Student: How does a small binder hold on to a site that mixes greasy side chains with charged ones and with backbone groups in need of hydrogen bonds? The target is a polyketide cyclase/dehydrase/lipid transport protein from Actinomycetes, and the design is a 72-residue minibinder.

Target sequence: MATVRVEAFVDVTAERAWEAIADVGAVHERLLPGRVVAAEIDGDLRTLTMPGGARIRERIVAVDHELRRLAYSVIDGQALPLTYHHAAFQVVEGDGRTRIVWTTDLLPDALAPAVRARVERGILELKAVLEAAA

Starting binder: HLNLEGLTPAERRKAQQREARKTAMALLAIYEVLEAIDRAAGGKDKRAQRGMRILREIIVRIAEIYFPDALV

Structure prediction before any mutation:
């Protein structure tokens, strides 16, 4: 079992960062422009269509507006051969700054370095997207 | 070319990703064998541990080349 945690400060308000993250049906437009073509919501399931047509299914585990925390799992279509995946974004406000914390729990733990490399790039891309939209 | 097998660039990338995924799974299987060998040695088999580090590095490189857009 492995946990990967990455963080970035973002130059937007916590309210605006959370609004974008919590809008789970708009992830392809608001968080992942150019990476995801479409997002479809059916209850707690989110289906993402990738460029080239591949489909990824996620379970939206929790959208907690009080904690500003989105918890989700990729349950089908994962490109990396993970056997377990659970992740969360949390927006934290302090000292006049907004910080996004991205945590991923995964198996097998041998894949943790591959996941870390992806999320280290991903948190910086997310920062850029949120700031450009402000 | 033979573009061979009739593949568009997008279809070729998808085929390469399928083969890369199979390769990553094979490397993980070898990693699990080394992990079992090291466990039988009480976690003191330095050669098995080195092999595991090398395999993780290769798997990361495969992920960077073939799955840069993997969603996690």
């Amino acid at each position: 079992m492995a946990t990967v945690r990455v963080e970035a400060f973002v130059d937007v308000t916590a309210e605006r960062a959370w609004e974008a993250i919590a809008d789970v049906g708009a992830v392809h437009e608001r968080l992942l422009p150019g990476r995801v073509v479409a997002a479809e919501i059916d209850g707690d399931l989110r289906t993402l269509t990738m460029p080239g047509g591949a489909r990824i299914r996620e379970r939206i585990v929790a959208v907690d507006h009080e904690l500003r925390r989105l918890a989700y799992s990729v349950i089908d279509g994962q490109a990396l051969p993970l056997t377990y995946h659970h992740a969360a974004f949390q927006v934290v406000e302090g000292d006049g700054r907004t910080r996004i914390v991205w945590t991923t729990d995964l198996l097998p733990d041998a894949l943790a370095p591959a996941v870390r490399a992806r999320v280290e790039r991903g948190i910086l891309e997310l920062k850029a997207v949120l700031e450009a939209a402000a | 070319h033979l573009n061979l097998e009739g593949l568009t660039p997008a279809e070729r990338r998808k085929a390469q990703q399928r083969e890369a995924r199979k390769t990553a799974m094979a490397l993980l299987a070898i990693y699990e064998v080394l992990e079992a060998i090291d466990r039988a040695a009480g976690g003191k088999d330095k050669r098995a541990q080195r092999g595991m580090r090398i395999l993780r590095e290769i798997i990361v490189r495969i992920a960077e080349i073939y799955f840069p857009d993997a969603l996690v």

Tutor: It has to cover nonpolar surface while giving partners to the polar groups it takes away from water. This binder meets the site with two helices and a C-terminal loop. Nothing here has been tested at the bench, and all structures and effects on binding are computational predictions. Each mutant is made from the incumbent, the best design so far, and compared with it.

Student: What does R21L do in the binder's first helix?

Tutor: Predicted affinity is lower. Arg21 lies against the target's Pro81 and hydrogen-bonds to the backbone of its Ala79. Leucine keeps the nonpolar contact but cannot make that bond. Elsewhere, binder Lys14 loses its bond to target Gly52, and binder Val72 parts from target Trp102.

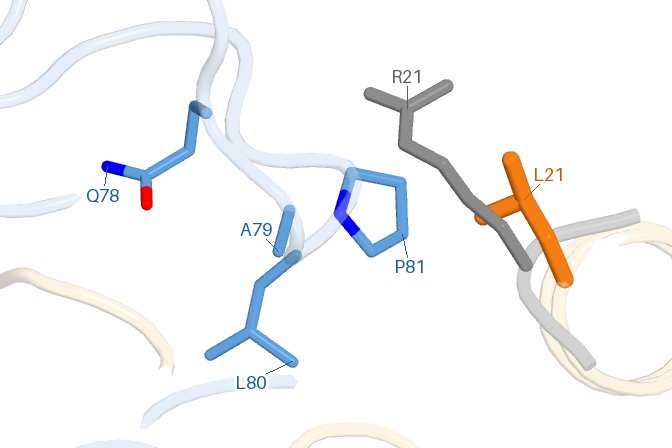
R21L, with the old side chain in gray, the new one in orange, and target Gln78, Ala79, Leu80 and Pro81 in blue. Here and below, any dashes link polar atoms that lie close in one sampled model; some don't hold up in repeat predictions, and the text doesn't count them.

Student: And R21M, at the same position?

Tutor: It is computed to be strongly unfavorable. Methionine also lacks arginine's hydrogen-bond donors, but no reliable bound structure emerges to explain why it fares worse than leucine.

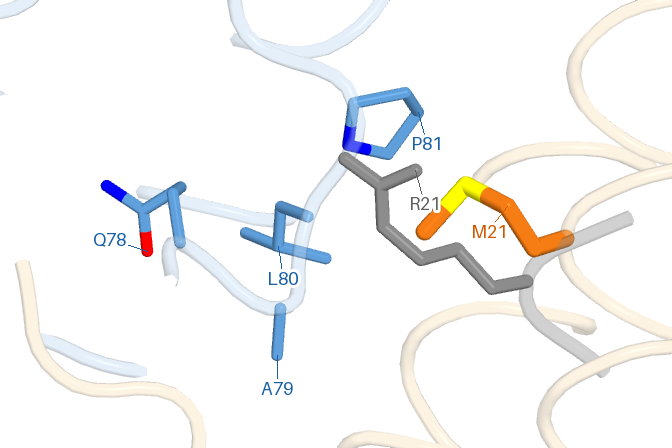
R21M beside target Gln78, Ala79, Leu80 and Pro81.

Student: How does F67V fare in the binder's loop?

Tutor: Predicted affinity is far lower. Phe67 rests on target Ala79 and Leu80, whereas the mutant cannot be placed with confidence. Valine may be too short to cover the same surface.

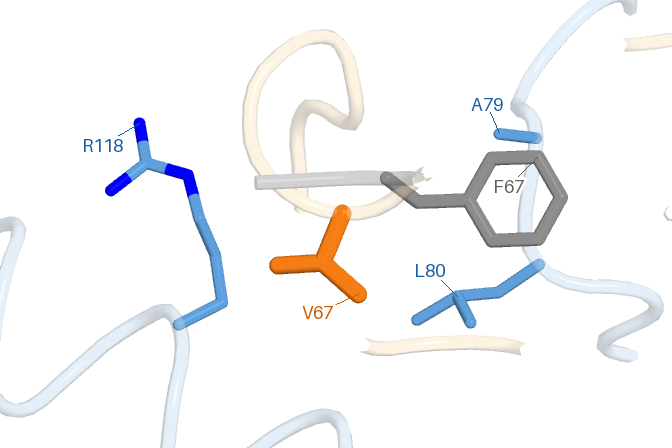
F67V with target Ala79, Leu80 and Arg118.

Student: What about Y31V, back in the first helix?

Tutor: That replacement is predicted to be deleterious. Tyr31 lies against target Ala110, which valine hardly reaches, so the ring's size probably matters. Binder Val72 also loses contact with target Trp102.

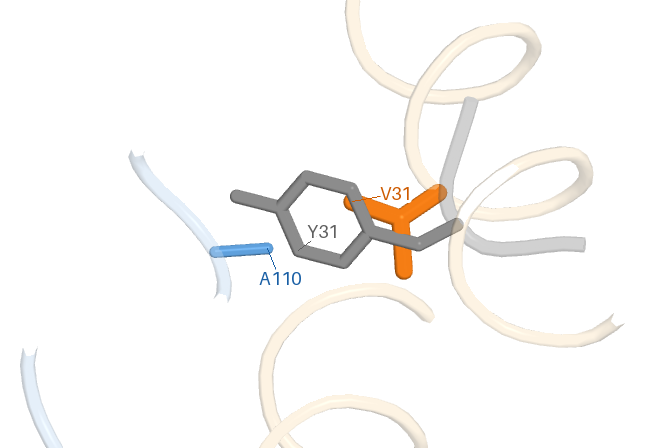
Y31V next to target Ala110.

Student: What happens with V72Q, at the binder's C-terminus?

Tutor: It is computed to be highly unfavorable. Val72 touches target Trp102 and makes a backbone hydrogen bond to target Tyr72. The mutant's binding mode is uncertain, but a longer, polar amide plausibly suits these aromatic surroundings less well than a compact hydrocarbon.

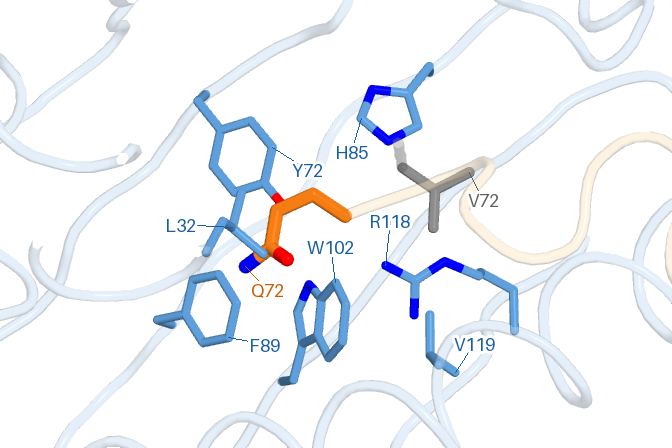
V72Q laid onto the earlier design's pose, among target residues including Leu32, Tyr72, Phe89 and Trp102.

Student: And A70K, in the same loop?

Tutor: Predicted affinity is much lower. Ala70 sits against target Leu80, with a backbone hydrogen bond to target Arg118. Lysine yields no trustworthy complex, so I can only infer that its length crowds the loop or that its charge is unwelcome near that arginine.

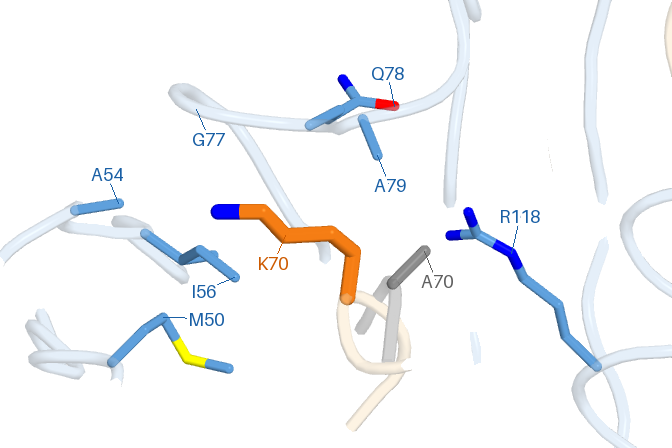
A70K among target residues including Met50, Ile56, Gln78 and Arg118.

Student: What comes of K14Y in the first helix?

Tutor: It is predicted to be neutral, and the starting design remains the incumbent. Lysine's hydrogen bond to the backbone of target Gly52 gives way to tyrosine packing against target Ala54, apparently an even trade.

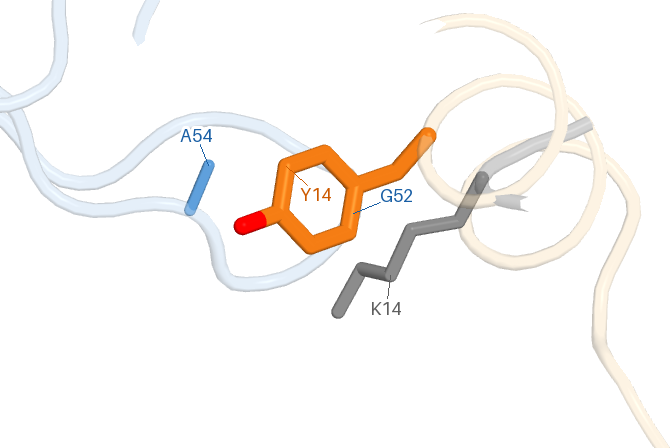
K14Y with target Gly52 and Ala54.

Student: How about D69W in the loop?

Tutor: This one is predicted to be severely deleterious. Asp69 forms a salt bridge with target Arg35. Tryptophan removes the charge and adds a bulky ring system, and without a dependable structure those effects cannot be separated.

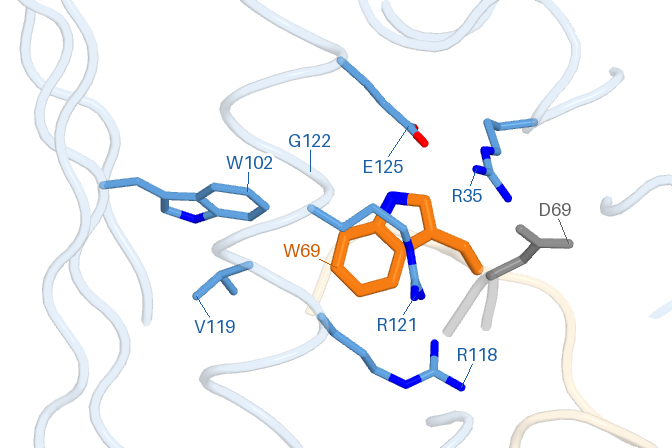
D69W amid target residues including Arg35, Arg118, Arg121 and Glu125.

Student: What does L28V do in the first helix?

Tutor: Predicted affinity is higher, and this mutant becomes the incumbent. Leu28 contacts target Pro81, Pro108 and Leu111. Valine gives up Pro81, keeps the others and picks up target Ala110. The chemistry stays nonpolar, which suggests a gain in fit, with the shorter, branched side chain settling better against the start of that target helix.

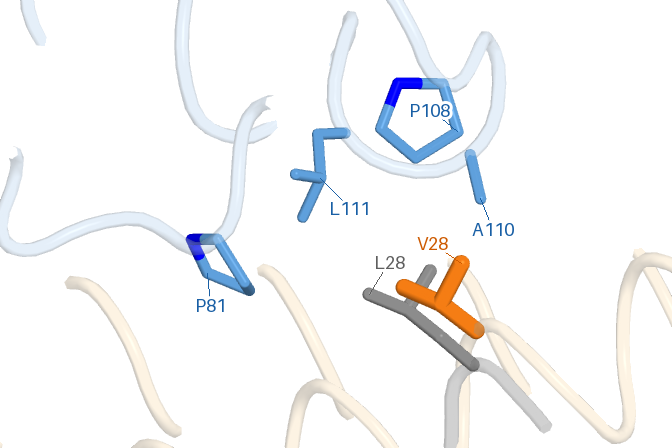
L28V with target Pro81, Pro108, Ala110 and Leu111.

Student: With Val28 now in the binder, what about F67E?

Tutor: It is computed to be very unfavorable. The ring's contacts with target Ala79 and Leu80 give way to an uncertain placement of the binder. A carboxylate is costly to strip of water, and those nonpolar side chains would offer little in return.

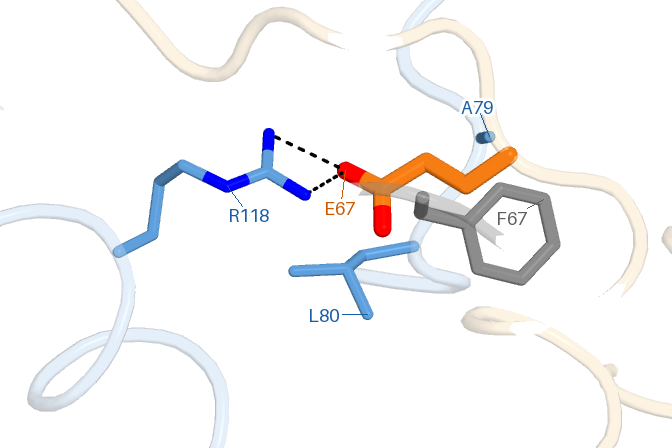
F67E near target Ala79, Leu80 and Arg118.

Student: And I59W, in the binder's second helix?

Tutor: Predicted affinity is far lower. Ile59 only grazes target Ala110 and Leu111, and tryptophan does pack against them. However, binder Val60 loses target Ala114, and binder Pro68 loses its backbone hydrogen bond to target Arg121. The large ring may make its own contacts by prying others apart.

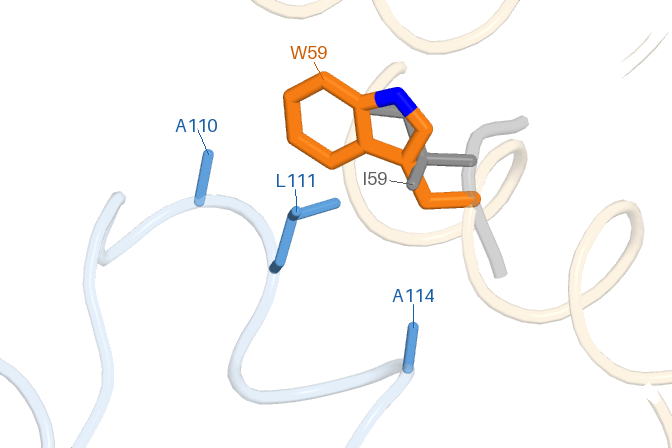
I59W beside target Ala110, Leu111 and Ala114.

Student: Returning to the loop, what is the outcome for F67T?

Tutor: It is predicted to be strongly deleterious. As with valine and glutamate, no convincing complex results. Nonpolar, charged and polar replacements all fare badly, so the likely common cause is removal of the broad ring that covers target Ala79 and Leu80.

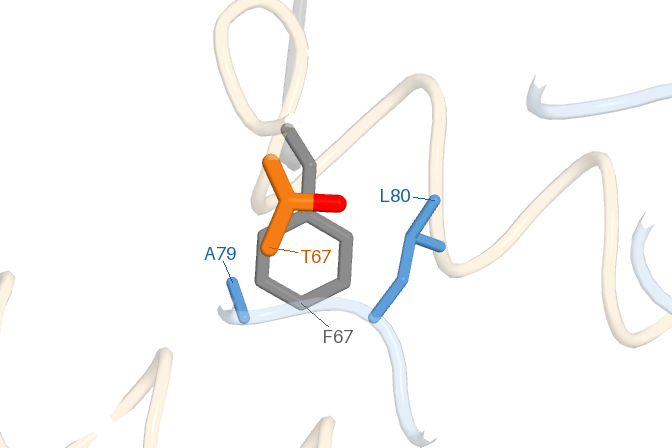
F67T with target Ala79 and Leu80.

Student: What does D69Y do?

Tutor: Predicted affinity is about the same, so the incumbent keeps Asp69. Tyrosine replaces the salt bridge to target Arg35 with a hydrogen bond and packing against that residue. Binder Glu64 gains a salt bridge to target Arg121, and binder Val72 gains backbone hydrogen bonds to target His85 and Thr104, while binder Phe67 loses target Leu80. A negative charge therefore seems dispensable here. Tyrosine may engage the arginine in a way that tryptophan's shape does not allow.

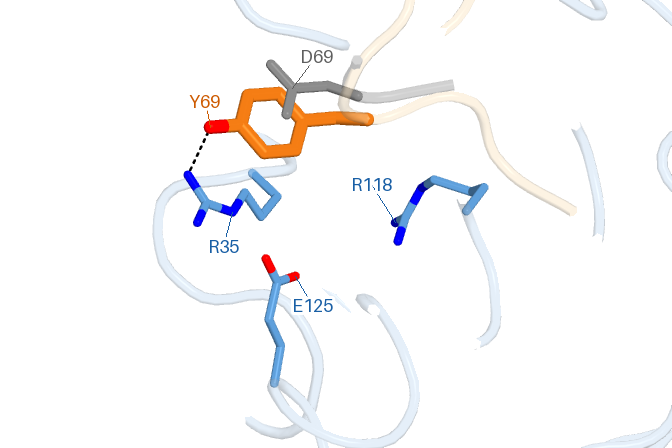
D69Y with target Arg35, Arg118 and Glu125.

Student: How does A24K fare in the first helix?

Tutor: The replacement is computed to be highly unfavorable. Ala24 makes only glancing contact with target Pro81, and the lysine mutant has no well-defined position on the target. Perhaps its charge lands on nonpolar surface with no partner.

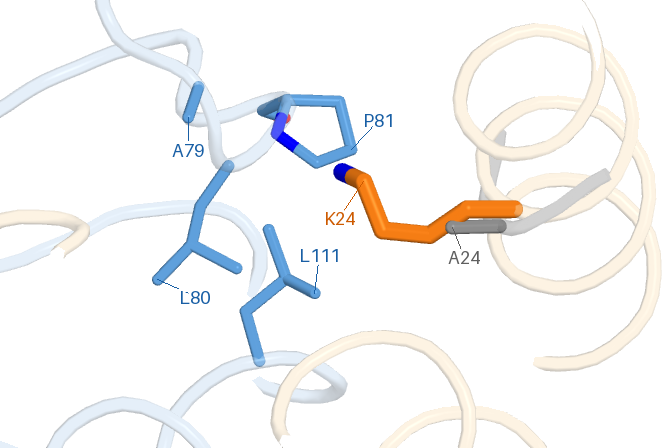
A24K laid onto the earlier design's pose, with target Ala79, Leu80, Pro81 and Leu111.

Student: What about P68Y in the loop?

Tutor: Predicted affinity is lower. In the incumbent, Pro68 makes backbone hydrogen bonds to target Arg118 and Arg121. Tyrosine keeps the bond to Arg121 and leans on that residue, but loses the bond to Arg118. Binder Val60 also leaves target Ala114, although binder Arg21 gains a bond to the backbone of target Leu80. Proline's rigidity may help orient the loop's backbone.

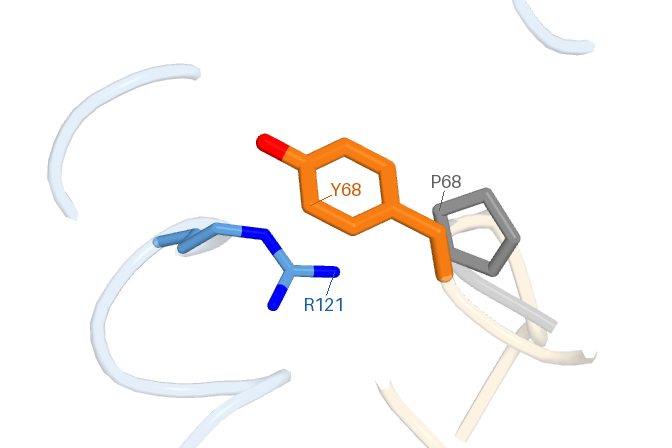
P68Y next to target Arg121.

Student: And A24I?

Tutor: It is predicted to be beneficial and joins L28V in the incumbent. Isoleucine packs against target Pro81, which alanine scarcely reaches. Given the lysine result, added size seems useful here when it is nonpolar. Binder Glu64 also gains a salt bridge to target Arg121, so the benefit may not be entirely local.

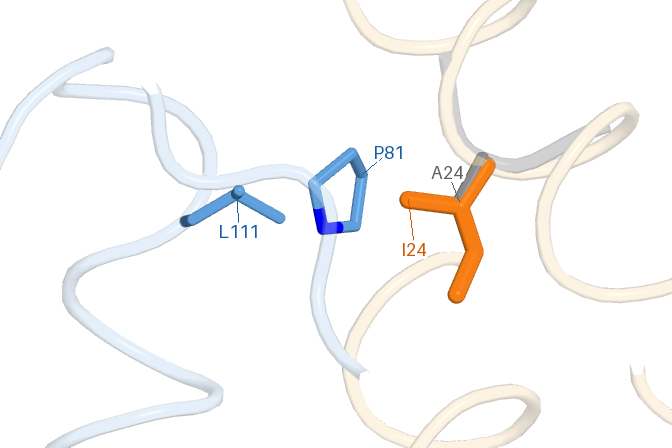
A24I beside target Pro81 and Leu111.

Student: What happens with R56E, a charge reversal in the second helix?

Tutor: It is computed to be favorable and is carried forward as well. Arginine and glutamate alike rest against target Pro113, so the local contacts do not explain the gain. Farther away, binder Val72 picks up packing against target Arg118. A negative charge might suit a site bearing several arginines, but glutamate forms no salt bridge to support that idea.

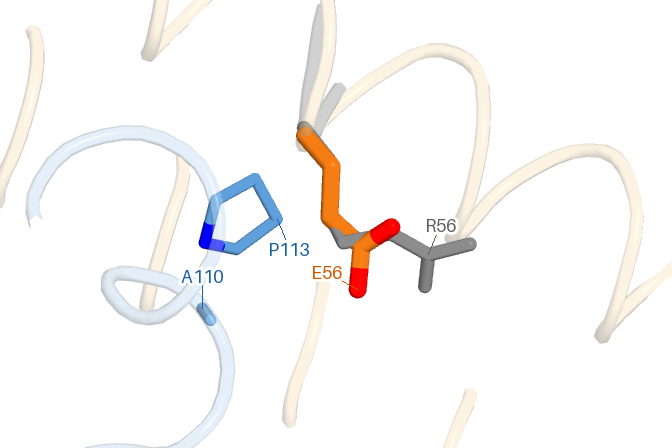
R56E with target Ala110 and Pro113.

Student: What if that glutamate becomes valine, E56V?

Tutor: Predicted affinity is lower, and Glu56 stays. Valine still touches target Pro113, so again the contacts offer no explanation. Glutamate outranks both a positive and a nonpolar residue, which fits a longer-range electrostatic effect without proving it.

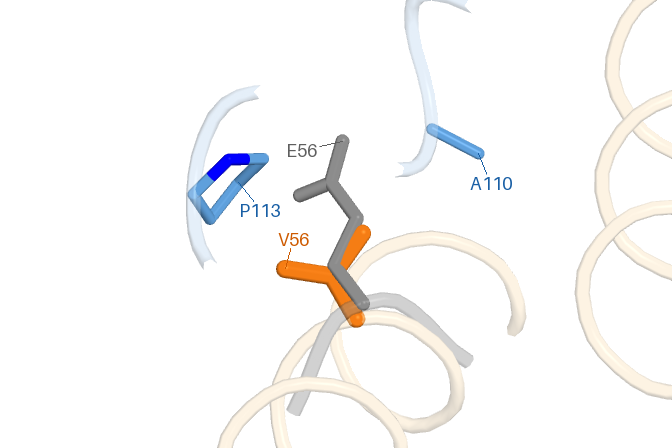
E56V with target Ala110 and Pro113.

Student: How does P68D fare in the loop?

Tutor: It is predicted to be deleterious. Proline's backbone hydrogen bonds to target Arg118 and Arg121 are exchanged for a backbone bond to target Arg35. Binder Asp69 loses its salt bridge to that arginine, binder Ala70 leaves target Leu80, and binder Leu71 loses its backbone bond to target Gln78, though binder Val72 regains target Trp102. Together with P68Y, this suggests that proline holds the loop in a useful shape.

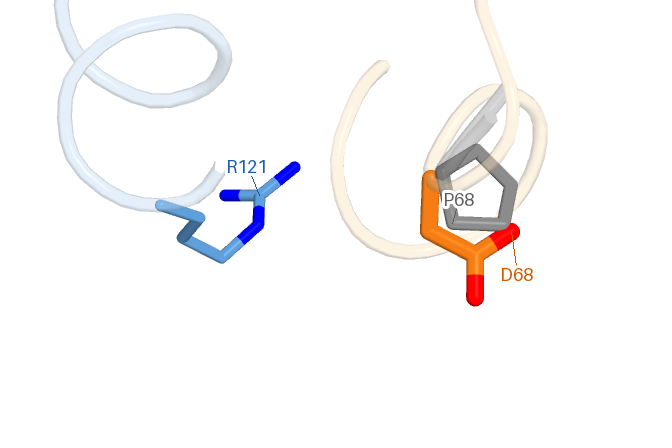
P68D next to target Arg121.

Student: Which design ranks best overall?

Tutor: The one carrying A24I, L28V and R56E. Its predicted affinity is far higher than that of the start, and its interface is modelled with confidence.

Its sequence: HLNLEGLTPAERRKAQQREARKTIMALVAIYEVLEAIDRAAGGKDKRAQRGMRILEEIIVRIAEIYFPDALV

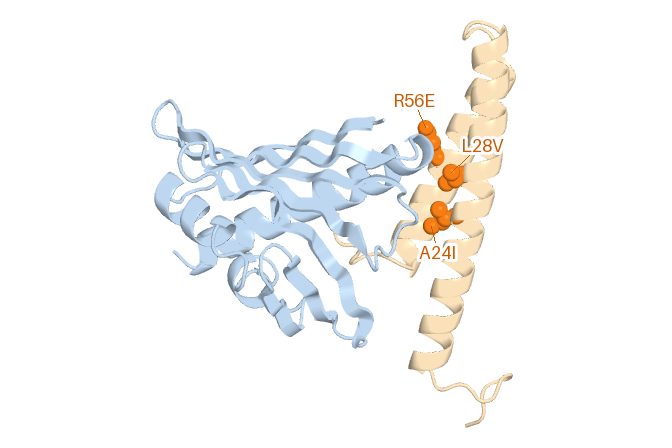
The whole final complex, with the target in pale blue, the binder in pale orange, and the side chains changed by A24I, L28V and R56E as orange spheres.

Student: So what does this target want from a binder?

Tutor: In the binder's loop, the predictions favor a broad ring at Phe67, a rigid Pro68, a small Ala70 and a compact, nonpolar Val72, with backbone hydrogen bonds reaching target Tyr72, Gln78, Arg118 and Arg121. Binder Leu71 lies against target Leu48, Met50 and Ile56, although no mutant tests it. Position 69 does best with a partner for target Arg35, either aspartate or tyrosine.

Along the binder's helices, they favor Arg21 for bonding to the backbone of target Gln78 and Ala79, and nonpolar surface of the right size: Ile24 on target Pro81, Val28 on target Pro108, Ala110 and Leu111, and the Tyr31 ring on target Ala110. Glutamate is preferred at binder position 56 for reasons that remain unclear, while position 14 accepts lysine or tyrosine.

The predictions argue against lysine at binder positions 24 and 70, tryptophan at 59 and 69, and glutamine at 72. They also discourage giving up the binder's rings at 31 and 67, its proline at 68, or the hydrogen-bonding side chain at 21.